# Mutating a minibinder against a gastropod prokineticin domain-containing protein

The starting design was a helical minibinder of 83 residues, set against a prokineticin domain-containing protein from Gastropoda. All structures and binding outcomes described here were computed, and none was measured in an assay.

Target sequence: MASRWTLQHSLVISLVLWLGLHKVHTNQDVIEMNCVPTIRHKFDVCPTGYCCVRDEFLATYVYCKKIGAQDDNCTTRDTESSCPCGAGLYCKANIVGTFPSVYGKCEVSPNVTSTPSVVG

Starting binder sequence: GTLTRAEARELAERQFEHRREFARRAARREGLSEEAFEEAMAEVRDELERQLDFPEDERVPEQQVLEEVEFVVREHLNRAIAQ

Computed backbone of the complex, before any changes:
Amino acid sequence: MASRWTLQHSLVISLVLWLGLHKVHTNQDVIEMNCVPTIRHKFDVCPTGYCCVRDEFLATYVYCKKIGAQDDNCTTRDTESSCPCGAGLYCKANIVGTFPSVYGKCEVSPNVTSTPSVVG
Amino acid sequence: GTLTRAEARELAERQFEHRREFARRAARREGLSEEAFEEAMAEVRDELERQLDFPEDERVPEQQVLEEVEFVVREHLNRAIAQ
């Protein structure tokens, strides 16, 4: 029969490991916050590196979403449902032209030689 | 294929009318008034008219027109529902 000492240490160690693994392995692409997704207020509530978006499928659901990094999907217009690309990036339309597609990918801004690459 | 402005406008009208019926069911489920729904759909039509006003001598991919309709309907409907 295991001693009371060994059982107590085993339970404490297991709980600490479980809590630590939970925190270390959590990826925060989305933060549940009651934020405002309008263009003027997207950044008011969310922490640095995030902006408020409205869910595409559940219109009453808002949350903080991570700002776009290089190669992330983006929209070429300001929207409530998406974040802009990060500093030094722009949304390059998937189909360019006089009527460019609304969807694109975040890319390094052209002709910005004094600004280093992606901050994201 | 690719579409002229007239062809793009015709395709957009058909796709919009199709999406409008599904949007109406969603609006009713979310409790949006008939007046607010019709106002949102009028705004969609106005925006689609503006966005598809590219030069008559140019052509655009069919996929791009379909994406435009879906995007505009979704954005206006969701904004209206959330108010």

The binder lay mainly against target loops. The end of its second helix and the following loop gathered around target F99, while its third helix ran from target I95, past R77, V102 and T79, to E56 and A59. Each design below was compared with its parent sequence, the best found up to that point.

## 1. E68R+V72A+E75M

Binder E68 formed a salt bridge with target R77 and touched F99, V72 grazed target R77, and E75 touched target T79 and hydrogen-bonded to S81. The mutations were predicted to weaken binding greatly, and no reliable pose emerged. Placing arginine beside target R77 may have caused repulsion, although that mutation was not tested alone.

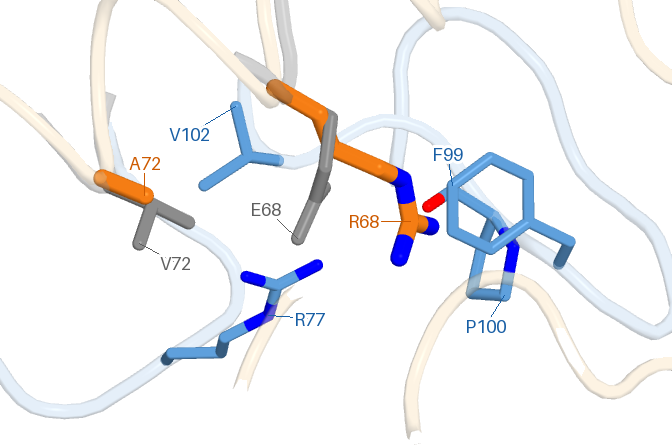
E68R and V72A overlaid on the parent's pose near target R77, F99 and V102, with old side chains gray, new ones orange and target residues blue. Dashes in these pictures mark polar contacts in a single prediction; the discussion ignores those that don't recur across predictions.

## 2. E58F+F71W+A82M

Binder E58 hydrogen-bonded to target T98, F71 rested on target T79 and V102, and A82 met target R54. This design scored far below the parent sequence and could not be placed with confidence. Every replacement was larger, so crowding was a possible cause.

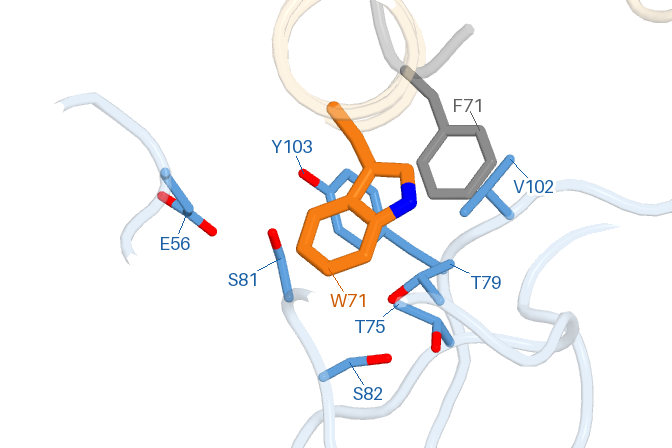
F71W beside target T79, V102 and Y103.

## 3. Q51D+F54L+E68F

Binder Q51 lay against target R77 and F54 against target F99, while E68 touched F99 and paired with R77. The modelled interaction got stronger, and this design became the parent sequence.

D51 now supplied the salt bridge to target R77, L54 kept the contact with target F99, and F68 lay against target R77, F99 and V102. Binder F71 also reached R77, and E75 gained a hydrogen bond to target T79 while nearing the like charge of E80. Moving the acid to position 51 plausibly preserved the charge pairing while letting a ring cover nonpolar surface, though the individual contributions were not separated here.

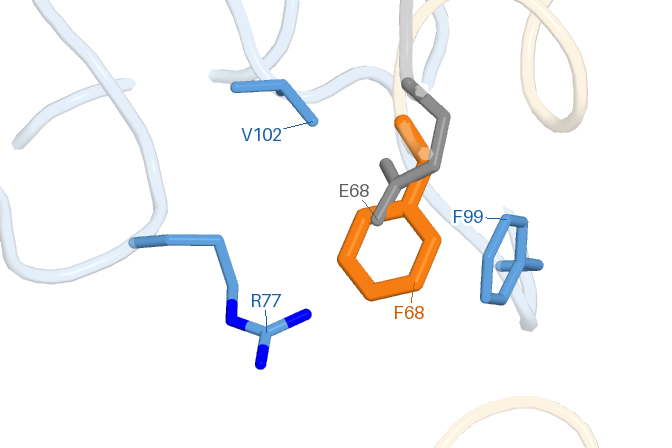
E68F among target R77, F99 and V102.

## 4. V60G

V60, in the binder's loop, leaned on target F99. With glycine there, predicted binding was much weaker and the pose became uncertain. Removing the side chain probably both uncovered part of the target's ring and loosened the loop.

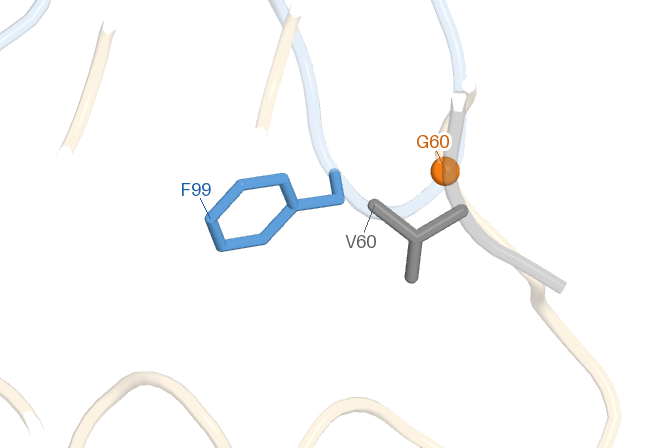
V60G overlaid on the parent's pose beside target F99.

## 5. F71L

F71, midway along the binder's third helix, contacted target R77, T79 and V102. Leucine was predicted to strengthen binding and was carried forward.

L71 kept the same partners. Binder R74 gained a salt bridge with target E56, while E75 switched its hydrogen bond from target T79 to S81 and no longer sat close to the charge of E80. The smaller side chain may have let the helix settle into better polar contacts.

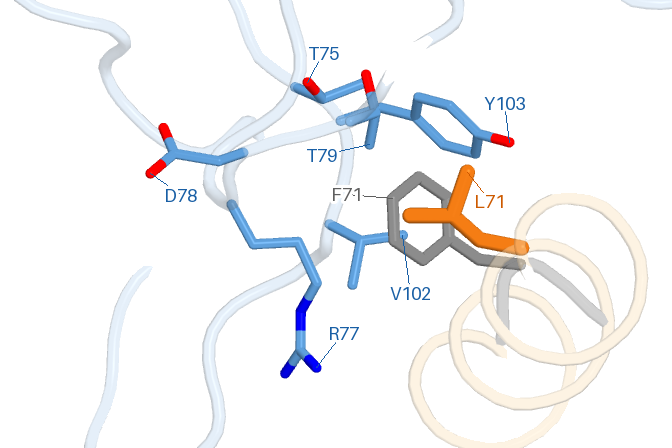
F71L against target R77, T79 and V102.

## 6. F68W

Binder F68 sat among target R77, F99 and V102. Tryptophan scored far below the parent sequence. It touched the same residues, so the contacts did not explain the loss, but the larger ring may have fitted poorly.

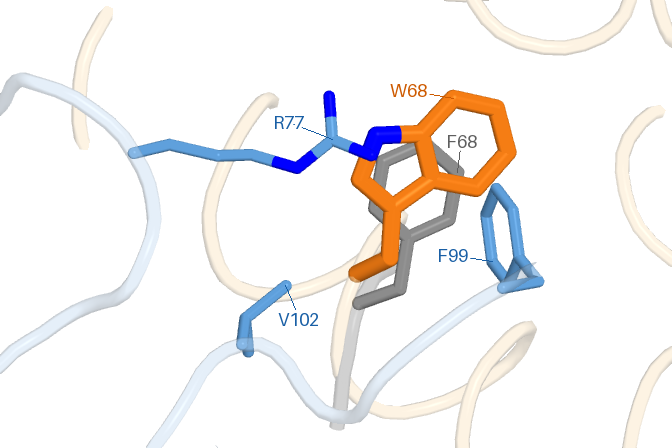
F68W among target R77, F99 and V102.

## 7. E58D+E67Y+E75L+R79H

Binder E58 hydrogen-bonded to target T98, and E67 touched target Y103. E75 hydrogen-bonded to target S81 and the backbone of E80, whose side chain paired with binder R79. The modelled interaction got much weaker, leaving no dependable pose. Loss of the polar bonds at positions 75 and 79 was one plausible cause.

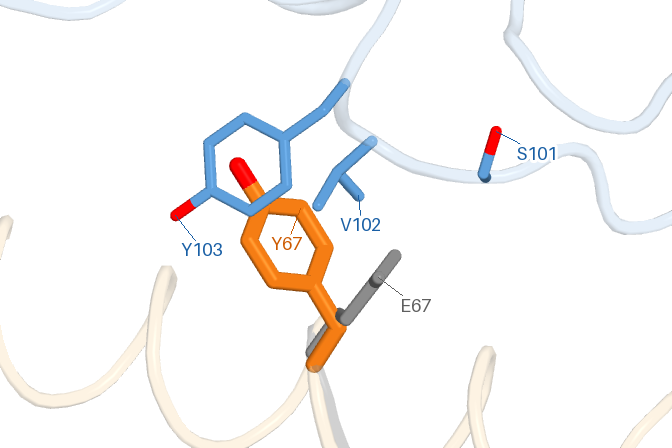
E67Y overlaid on the parent's pose near target S101, V102 and Y103.

## 8. I81M

Near the binder's C terminus, I81 rested on target A59. Methionine was predicted to weaken binding sharply. The contact persisted, leaving the cause unclear, although a flexible chain might cover alanine less snugly than a branched one.

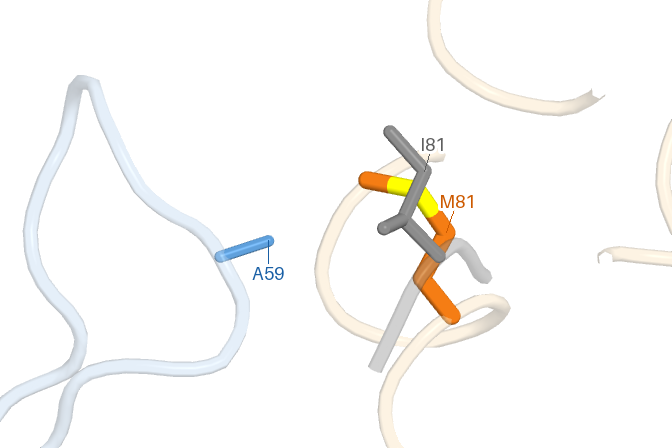
I81M beside target A59.

## 9. P61L

In the parent sequence, binder loop residue P61 no longer made steady contact with the target. The leucine design scored above the parent and replaced it. L61 reached target I95, and this hydrophobic pairing probably outweighed the packing lost between binder E58 and target T98 and between binder Q64 and target S101.

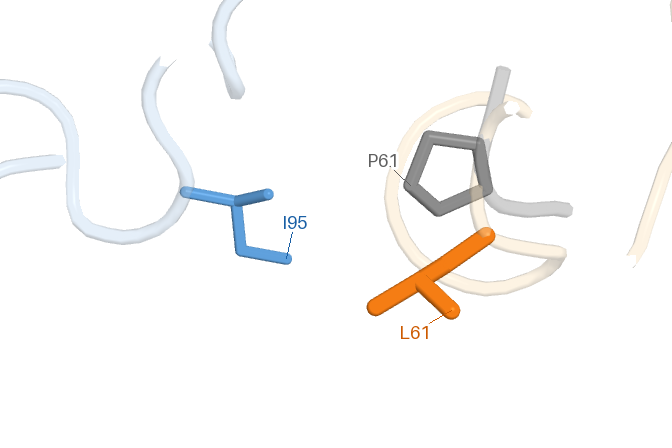
P61L beside target I95.

## 10. A40V+D51E+F68D+L71F

Binder A40 had no steady target contact, D51 paired with target R77, F68 touched target R77, F99 and V102, and L71 met target T79 and V102. Predicted binding fell steeply, and the binder found no clear placement. A charged aspartate probably suited the nonpolar surface around position 68 poorly, and the design also reversed the favorable F71L mutation.

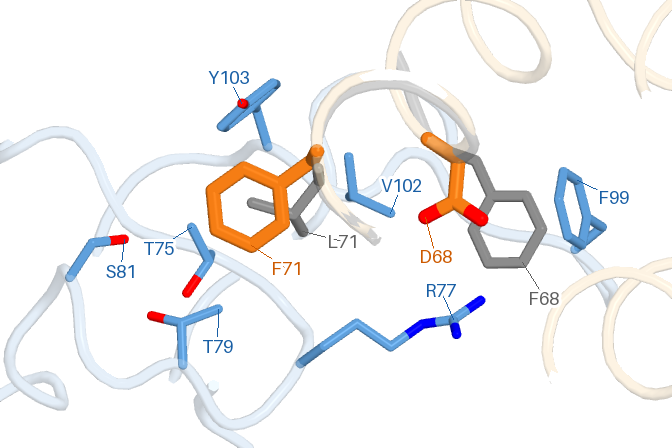
L71F and F68D overlaid on the parent's pose near target R77, T79, F99 and V102.

## 11. D51I+E67Q+L71M+N78K

Binder D51 paired with target R77, E67 touched target Y103, L71 met target T79 and V102, and N78 hydrogen-bonded to the backbone of target E56. The design scored far below its parent, with no trustworthy pose. Isoleucine could not keep the salt bridge and lysine may have lost the backbone bond, but neither effect was isolated.

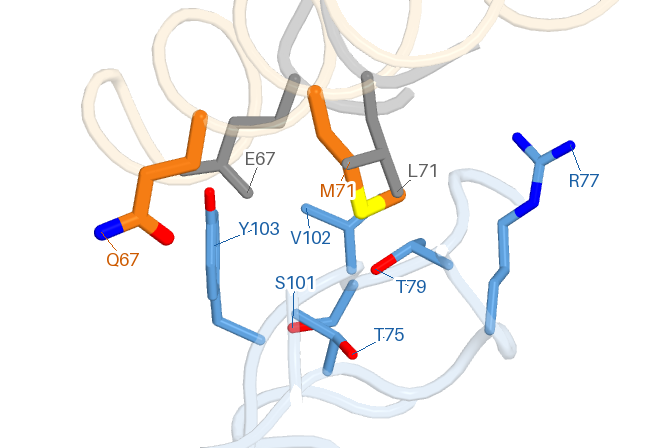
L71M and E67Q near target T79, V102 and Y103.

## 12. E21R

E21, on the binder's first helix, had no lasting contact with the target. Reversing its charge left predicted binding about the same, and the parent sequence was retained. R21 also stayed clear of the target, which probably explained the tolerance.

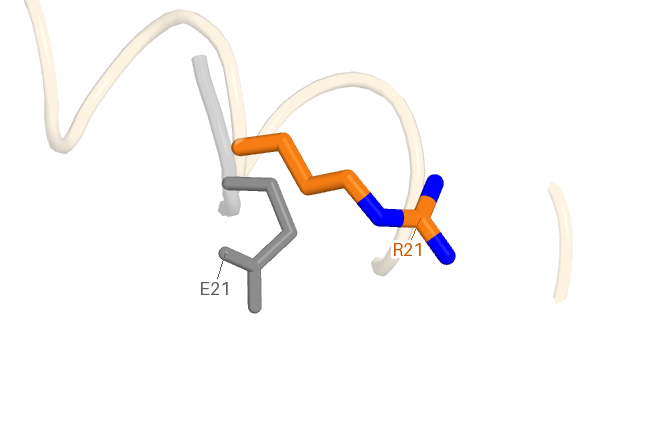
E21R, with no target residue near enough to be drawn.

## 13. F22L+A26Q+E30D+E58A

Binder F22, A26 and E30 lay on the first helix without steady target contacts, while E58 hydrogen-bonded to target T98. Together the mutations were predicted to strengthen binding, and all entered the parent sequence.

The new first-helix residues remained out of contact, A58 only brushed target T98, and binder A82 regained its contact with target R54. The hydrogen bond thus appeared dispensable, but the contacts did not clearly account for the gain.

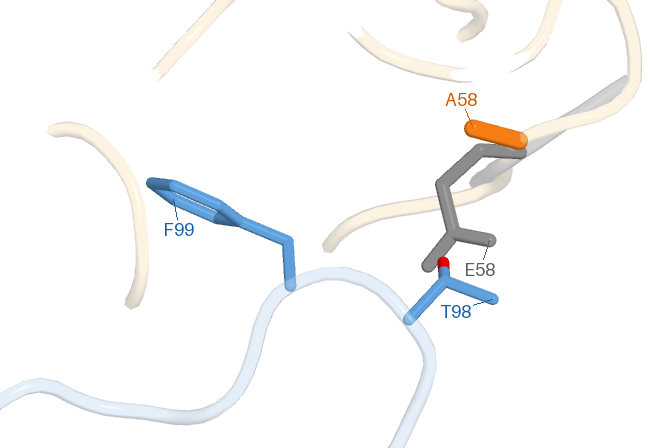
E58A near target T98 and F99.

## 14. D51Q+L61T+F68T+L71F

Binder D51 paired with target R77, L61 touched target I95, and F68 and L71 together covered target R77, T79, F99, V102 and Y103. The modelled interaction became far weaker.

Q51 and T61 only grazed the target, T68 kept just target F99, and a salt bridge from binder E47 to target R77 disappeared. F71 reached target R77, and new hydrogen bonds joined binder E67 and R74 to the target, but these apparently could not offset the losses.

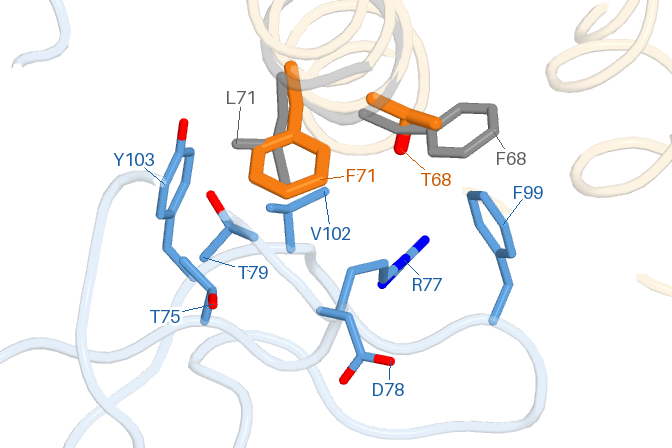
L71F and F68T near target R77, T79, F99 and V102.

## 15. F68A

The ring of binder F68 spanned target R77, F99 and V102. Alanine scored below the parent sequence. Only the F99 contact survived, suggesting that a methyl group was too short to span the site, although it cost less than tryptophan had in an earlier parent.

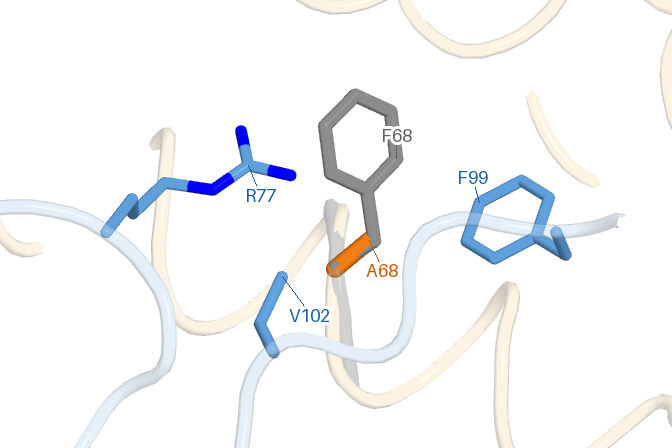
F68A among target R77, F99 and V102.

## 16. Q63E

Binder Q63, early in the third helix, made only glancing contact with target I95. The modelled interaction was essentially unchanged by glutamate, which was not kept. E63 had no steady target partner, consistent with a peripheral position.

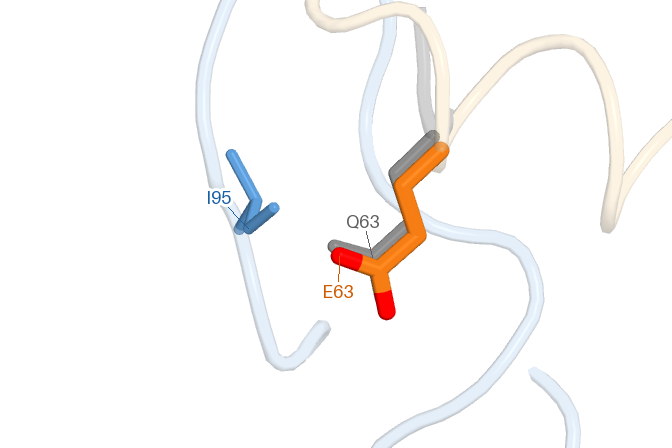
Q63E near target I95.

## 17. L54F+R74H+E75F+R79N

Binder L54 touched target F99, R74 and R79 formed salt bridges with target E56 and E80 respectively, and E75 hydrogen-bonded to target S81 and the E80 backbone. These mutations were predicted to weaken binding greatly, and the pose was left unresolved. Stripping charged partners from this polar stretch was a likely cause, though no single mutation could be blamed.

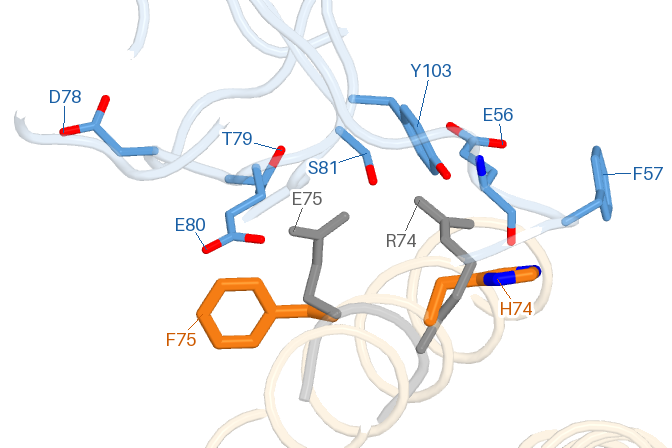
E75F and R74H near target E56, T79, E80 and S81.

## What the target wants from a binder

Design 13 was the best overall, carrying F22L+A26Q+E30D+Q51D+F54L+E58A+P61L+E68F+F71L. It scored far above the starting design, and its interface was predicted with confidence.

Final binder sequence: GTLTRAEARELAERQFEHRRELARRQARRDGLSEEAFEEAMAEVRDELERDLDLPEDARVLEQQVLEFVELVVREHLNRAIAQ

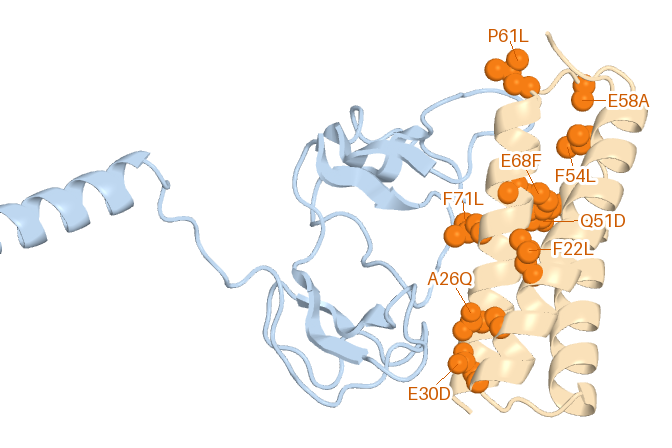
The final complex, with the target pale blue, the binder pale orange and side chains that differ from the start shown as orange spheres.

The predictions favored hydrophobic side chains of well-matched size. Binder L52, L54, V60 and F68 surrounded target F99, L61 covered target I95, and L71 lay against target T79, V102 and Y103. Single mutations supported valine over glycine at 60, leucine over proline at 61, phenylalanine over alanine or tryptophan at 68, leucine over phenylalanine at 71, and isoleucine over methionine at 81.

The favored design also matched the target's charges, with binder E47 and D51 facing target R77, R74 facing target E56, and R79 facing target E80. Binder Q64, E75 and N78 hydrogen-bonded to the backbone of target loops. Evidence for these polar positions was less direct, since none was mutated alone.

The predictions argued against removing the side chain at 60, enlarging or truncating the ring at 68, and replacing the polar residues at 74, 75, 78 and 79 as part of combined mutations. Changes of charge at peripheral binder positions 21 and 63 made little predicted difference.